# Fitting a minibinder to the strands and loops of a DUF3992 protein

A phenylalanine closes the target sequence, and several hydrophobic side chains of the starting binder gather around it. The target is a DUF3992 domain-containing protein from Bacillales, possibly a single domain of it. The binder is a helical protein of 69 residues.

Target sequence: MAKLGSCCGSKTSVHDSVCQDVTLTDETPVIVWENSTPFSINGTILVENASSSTADVTLTVTSNPATPAIAAIAPGNSVSVTANNISDIQLAGEAAEVANVKISYSLNYNF

Starting binder: SRYLKSARHRRQFRVIKRIIRVLARRMPERLREFLEFFRRKLRDDPGRDEGLYRATIEELEEVIREVEN

Co-folded model of the target and the binder:
Amino acid sequence: MAKLGSCCGSKTSVHDSVCQDVTLTDETPVIVWENSTPFSINGTILVENASSSTADVTLTVTSNPATPAIAAIAPGNSVSVTANNISDIQLAGEAAEVANVKISYSLNYNF
Amino acid sequence: SRYLKSARHRRQFRVIKRIIRVLARRMPERLREFLEFFRRKLRDDPGRDEGLYRATIEELEEVIREVEN
Repeated sequence: MAKLGSCCGSKTSVHDSVCQDVTLTDETPVIVWENSTPFSINGTILVENASSSTADVTLTVTSNPATPAIAAIAPGNSVSVTANNISDIQLAGEAAEVANVKISYSLNYNF
Repeated sequence: SRYLKSARHRRQFRVIKRIIRVLARRMPERLREFLEFFRRKLRDDPGRDEGLYRATIEELEEVIREVEN
């Protein structure tokens, strides 16, 4: 039996956005953000690897459906990722090198 | 909250408080579900987020008390 529901019912969500600077000094992943709620979180992440960096950067967004990691973000370059059901966002650099990274993310918490 | 020792956790808690306020207004029946999630996390796997879970539980308990009265 099919139910007829409201096709334009109110969505319930909260939006949050953050811009922060991160310095990476090796290949050890740094958790920048992690979902601490039971809710579905969707959004867009922007990573800017400063031209002053000596390392490439790897961005990993853990999501469902899975989002491939973006490796080798060279100094001076930026990338963005849009993903659904994000559980965490991580950054990693290279051994014995320095990456100066600005990371921004705009997230919607849906319930 | 006395449990929030880092700027990251304070930022996360501000988002959580906004969610609690929306739930209380629009879906109050889901407040206890949210509370049980954080109680389970605090009990089973608090890690570095223990303070965040405690602050959230406290806030939820207060809001539930207000809604159910």

That phenylalanine is target Phe111. The site also includes target Val14, Phe39 and Tyr109, the acidic Asp16 and Glu34, and a loop running from Ser36 to Phe39.

Nothing here was measured: all structures and binding effects are computational predictions. Each mutant is built on and compared with the current lead, the best binder so far.

## Helix 1's far end

Q: Is Arg26Tyr something I'd regret ordering, binding-wise?

A: Not really; predicted binding is about unchanged. Binder Arg26 hydrogen-bonds to target Ser10, whereas tyrosine only grazes target Cys8. The starting design remains the current lead.

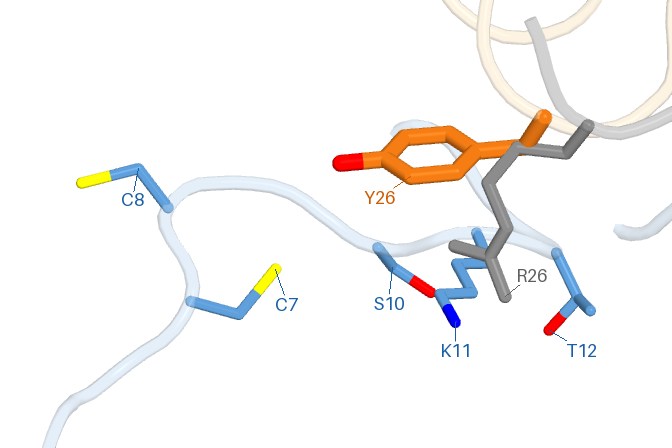
Arg26Tyr near target Cys8 and Ser10, with the old side chain gray, the new one orange and target residues blue. Only one of the repeated predictions is pictured each time, with dashes for its possible hydrogen bonds; the text follows the consensus of the predictions, so the two can differ.

Q: Is Arg26Lys an improvement over the current lead?

A: No, it's predicted to be on par. Lysine keeps the charge but finds no lasting partner, so the bond to target Ser10 looks dispensable. Arg26 stays.

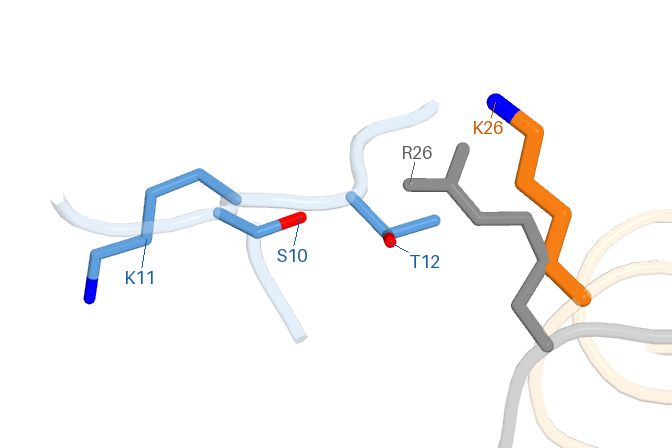
Arg26Lys beside target Ser10, Lys11 and Thr12.

## Helix 2 and the target loop

Q: In which direction does Phe38Tyr push binding?

A: Sharply upward, in the prediction. Binder Phe38 hardly reaches target Ser36, while tyrosine rests against it and hydrogen-bonds to its backbone. A better fit to this loop may explain the gain. Tyr38 joins the current lead.

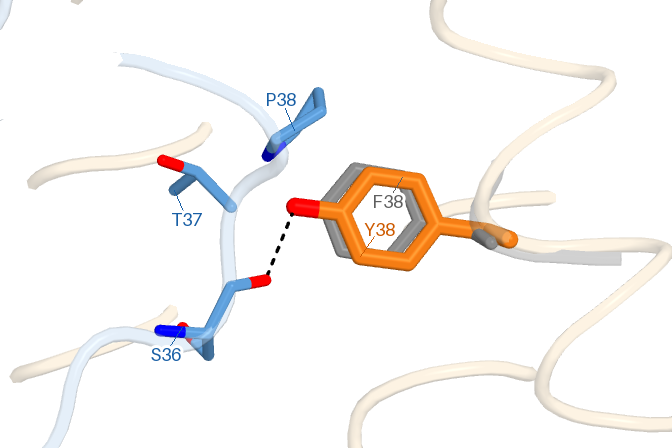
Phe38Tyr beside target Ser36, Thr37 and Pro38.

Q: Is the Phe34Tyr mutant predicted to be the better binder?

A: No, it's predicted to be worse. Either ring lies against target Pro38 and Phe39, so the contacts don't explain the drop. Perhaps a hydroxyl is costly in such hydrophobic surroundings. The binder keeps Phe34.

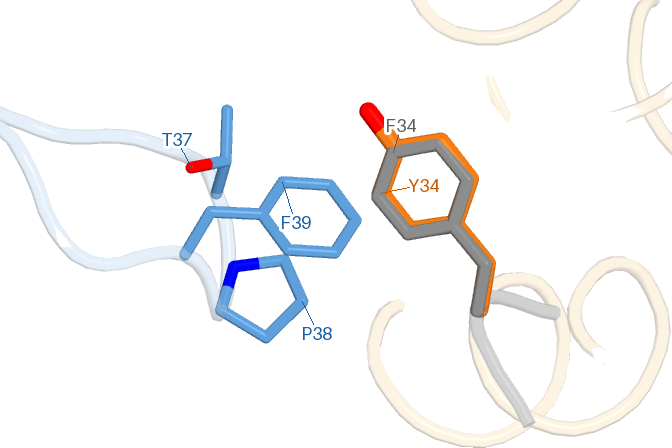
Phe34Tyr with target Thr37, Pro38 and Phe39.

## Across both helices

Q: Does Arg18Lys weaken binding?

A: No, modelled binding looks unaffected. From helix 1, lysine does what arginine does: it leans on target Val14, hydrogen-bonds to the target's His15 backbone and forms a salt bridge with target Asp16. Either positive side chain seems adequate, and Arg18 stays.

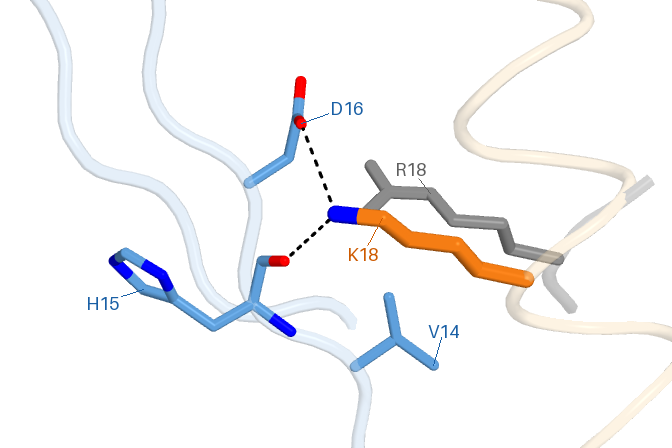
Arg18Lys alongside target Val14, His15 and Asp16.

Q: Might Met27Glu/Arg30Leu be expected to bind more poorly?

A: Yes, poorer binding is expected. Met27, in a binder loop, sits against target Thr12, which glutamate only brushes. On helix 2, leucine trades Arg30's hydrogen bond to the target's Phe111 backbone for a faint touch on target Lys3. Either mutation could be responsible, and neither is kept.

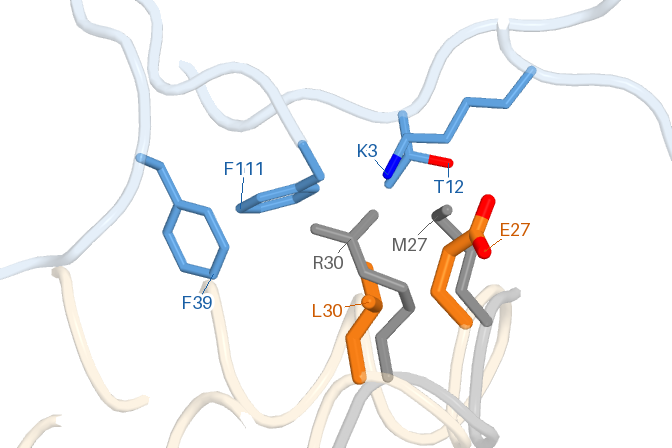
Met27Glu/Arg30Leu with target Lys3, Thr12, Phe39 and Phe111.

Q: Would I regret ordering Ile16Arg?

A: Probably; predicted binding gets far worse. Binder Ile16, on helix 1, only skims target Ser36 and Thr37. Arginine gains a hydrogen bond to that serine, but binder Gln12 loses its bond to the target's Glu34 backbone. The long, charged side chain may unsettle its neighbours, so Ile16 stays.

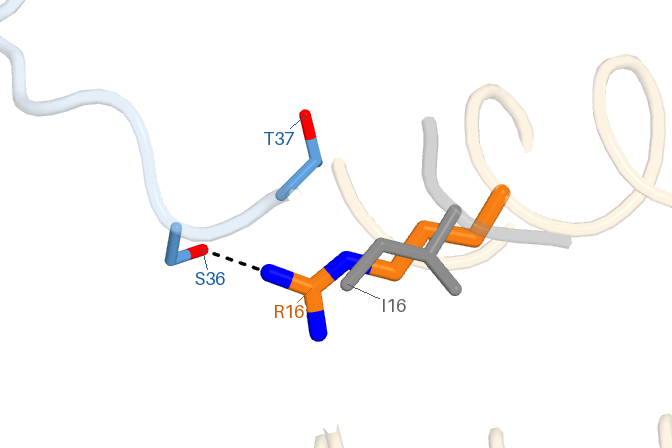
Ile16Arg near target Ser36 and Thr37.

Q: Does Phe37Trp improve on the current lead?

A: Yes, it's a predicted improvement. On helix 2, Phe37 covers target Thr37 and Pro38, and tryptophan's larger ring reaches target Ser36 too. Elsewhere, binder Arg8 and Arg48 settle against target Ile31, and binder Gln12 against target Trp33. Broader coverage plausibly seats the binder better. Trp37 is carried forward.

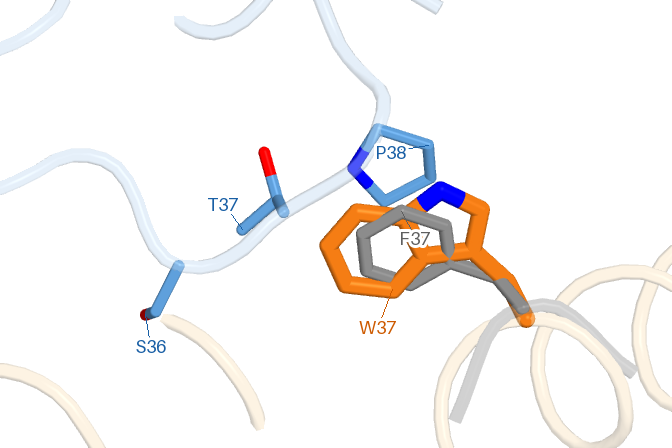
Phe37Trp with target Ser36, Thr37 and Pro38.

Q: Which way does Gln12Glu/Trp37Phe move binding?

A: Downward, as computed. On helix 1, glutamate gives up Gln12's contact with target Trp33 and its bond to the backbone of target Glu34, whose negative charge may repel it. Phenylalanine at 37 no longer reaches target Ser36. Undoing the previous gain probably contributes, leaving Gln12Glu's share unknown. Both mutations are dropped.

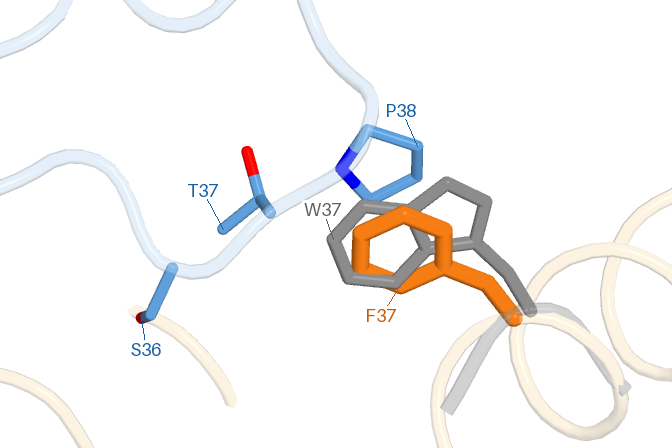
The Trp37Phe mutation beside target Ser36, Thr37 and Pro38.

## Helix 1 against the strands

Q: Is Ile19Val predicted to bind better?

A: No, it's predicted to be comparable. Binder Ile19 nestles among target Val14, Phe39, Tyr109 and Phe111, and the smaller valine reaches the same hydrophobic cluster. The current lead keeps Ile19.

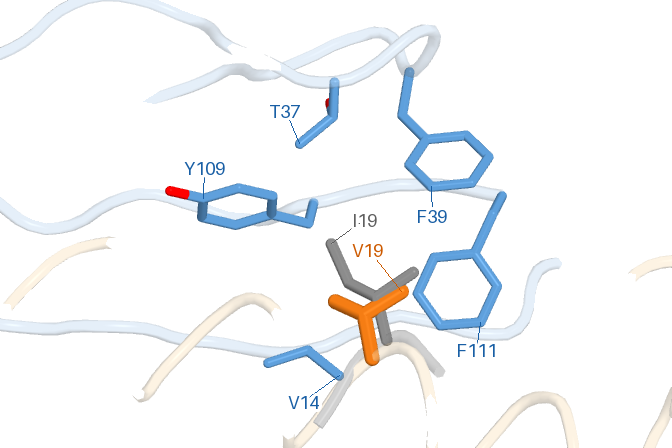
Ile19Val among target Val14, Phe39, Tyr109 and Phe111.

Q: Does Ile19Leu/Arg48Gln weaken binding?

A: Yes, in the prediction it does. Leucine keeps isoleucine's partners despite its different branching. In a binder loop, glutamine loses Arg48's salt bridge to target Glu34 and its contact with target Ile31. That loss is a plausible cause, but leucine's shape could matter too. Neither is adopted.

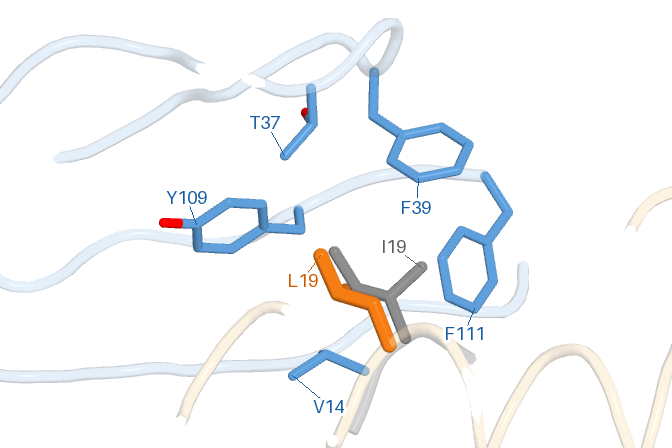
The Ile19Leu mutation among target Val14, Phe39, Tyr109 and Phe111.

Q: Might Val15Leu bind the target more poorly?

A: Yes, far poorer binding is expected. Both side chains meet target Asp16 and Tyr109, but with leucine, binder Gln12 slips off target Trp33, and binder Val22 replaces Arg18 against target Val14. The extra bulk may shift the helix where space is tight. Val15 stays.

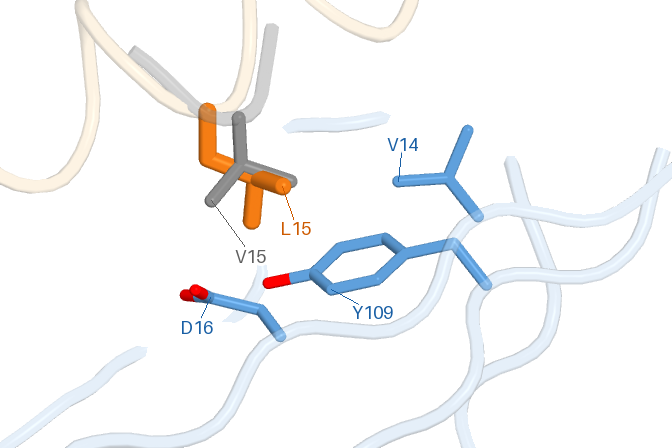
Val15Leu with target Val14, Asp16 and Tyr109.

## Along helix 2

Q: Is Trp37His an order I'd regret?

A: Probably; computed binding is far worse. Histidine holds on to target Pro38 but loses target Ser36 and Thr37. Binder Arg8 gains a salt bridge to target Glu34, apparently too little to compensate. This position seems to favor a broad, largely hydrophobic ring, and Trp37 remains.

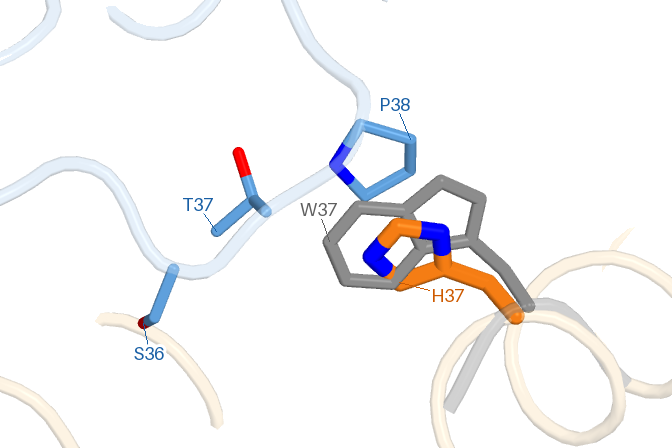
Trp37His beside target Ser36, Thr37 and Pro38.

Q: Is Tyr38Met an improvement over the current lead?

A: No, it's modelled as on par. Methionine loses the hydrogen bond to target Ser36 and scarcely touches that residue, so the bond is evidently not essential. New contacts from binder Tyr53 to target Ser36 and binder Phe34 to target Thr37 may compensate. Tyr38 is retained.

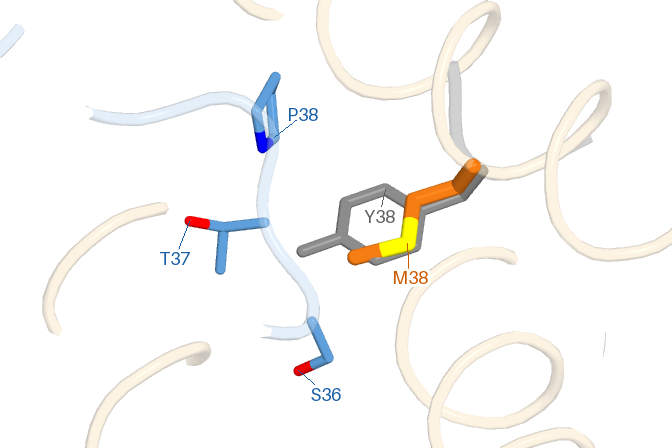
Tyr38Met near target Ser36, Thr37 and Pro38.

Q: In which direction does Arg30Val push binding?

A: Nowhere much; the prediction stays put. Valine cannot make arginine's hydrogen bond to the target's Phe111 backbone and merely brushes target Met1. This tolerance hints that Met27Glu hurt the earlier double mutant, though that one had leucine at 30. Arg30 stays.

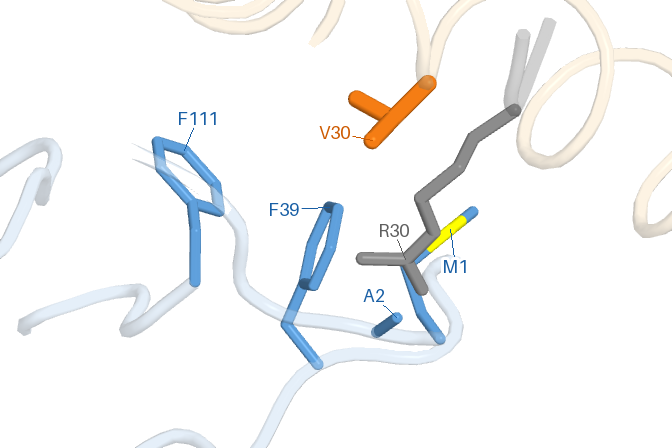
Arg30Val with target Met1, Phe39 and Phe111.

## Helix 1 and the binder loop facing target Glu34

Q: Is Leu23Met/Asp49Asn predicted to be the better binder?

A: Yes, it's predicted to be better. Binder Leu23 rests on target Phe111, while methionine only grazes it and target Phe39. In the loop, Asp49 puts a negative charge near target Glu34, whereas neutral asparagine hydrogen-bonds to it. Binder Arg8 also gains a salt bridge to that glutamate. Relieved repulsion is a likely explanation, but neither mutation is tested alone. Both enter the current lead.

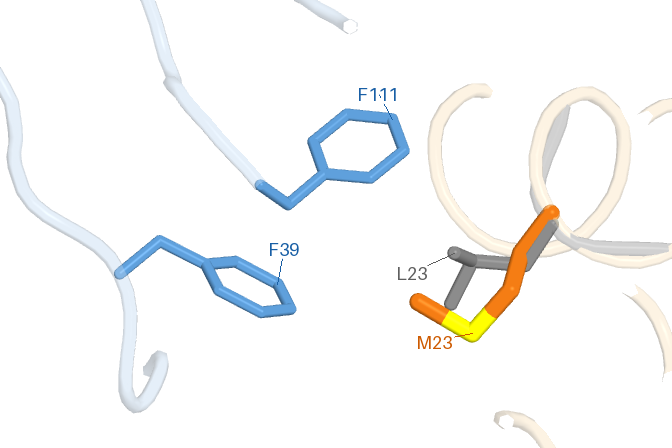
The Leu23Met mutation near target Phe39 and Phe111.

Q: Does Val15Glu/Arg48Glu weaken binding?

A: Yes, it's predicted to. Binder Glu15 gains hydrogen bonds to target Trp33 and Tyr109 but sits near the like-charged target Asp16. Glu48 loses arginine's hold on target Ile31 and Glu34. Adding acids opposite acids probably hurts, though the two effects can't be separated. Neither mutation is kept.

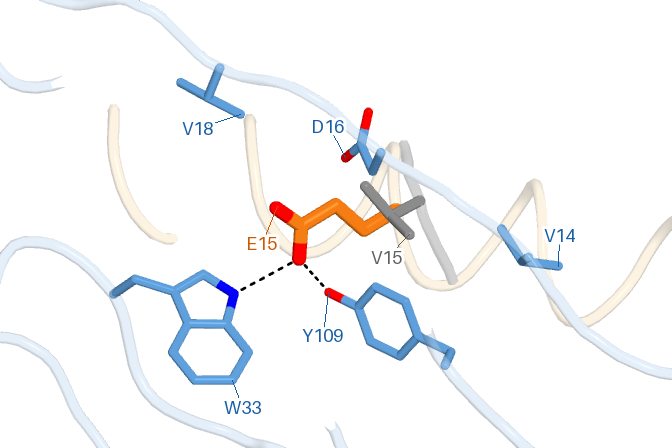
The Val15Glu mutation with target Asp16, Trp33 and Tyr109.

## The whole interface

The best design carries Leu23Met/Phe37Trp/Phe38Tyr/Asp49Asn. It is predicted to bind far better than the start, and its interface is modelled with confidence.

Final binder: SRYLKSARHRRQFRVIKRIIRVMARRMPERLREFLEWYRRKLRDDPGRNEGLYRATIEELEEVIREVEN

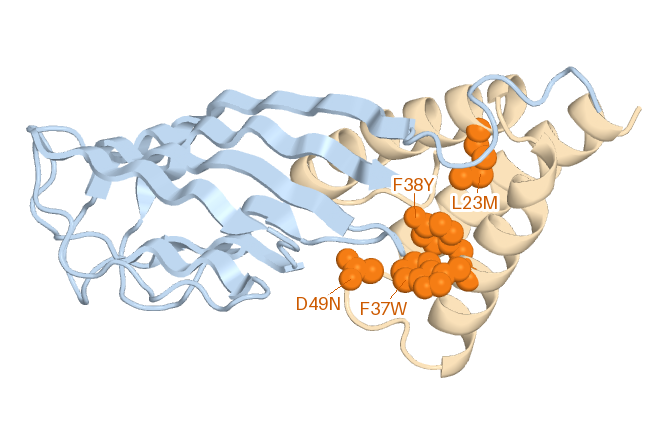
The final complex, with the target pale blue, the binder pale orange and side chains that differ from the start as orange spheres.

Against the target's Ser36 to Phe39 loop, the predictions favor large binder side chains: phenylalanine at 34, tryptophan at 37, and tyrosine or methionine at 38. Along the strands, they favor a compact valine at binder position 15, isoleucine or valine at 19, and a positive charge at 18. Around target Glu34, the best design offers positive or neutral polar partners in Arg8, Gln12, Arg48 and Asn49. Binder positions 26 and 30 look more forgiving.

The predictions disfavor leucine at 15, arginine at 16, tyrosine at 34 and histidine at 37. Less firmly, since the evidence comes from paired mutations, they also argue against acidic side chains facing target Asp16 or Glu34.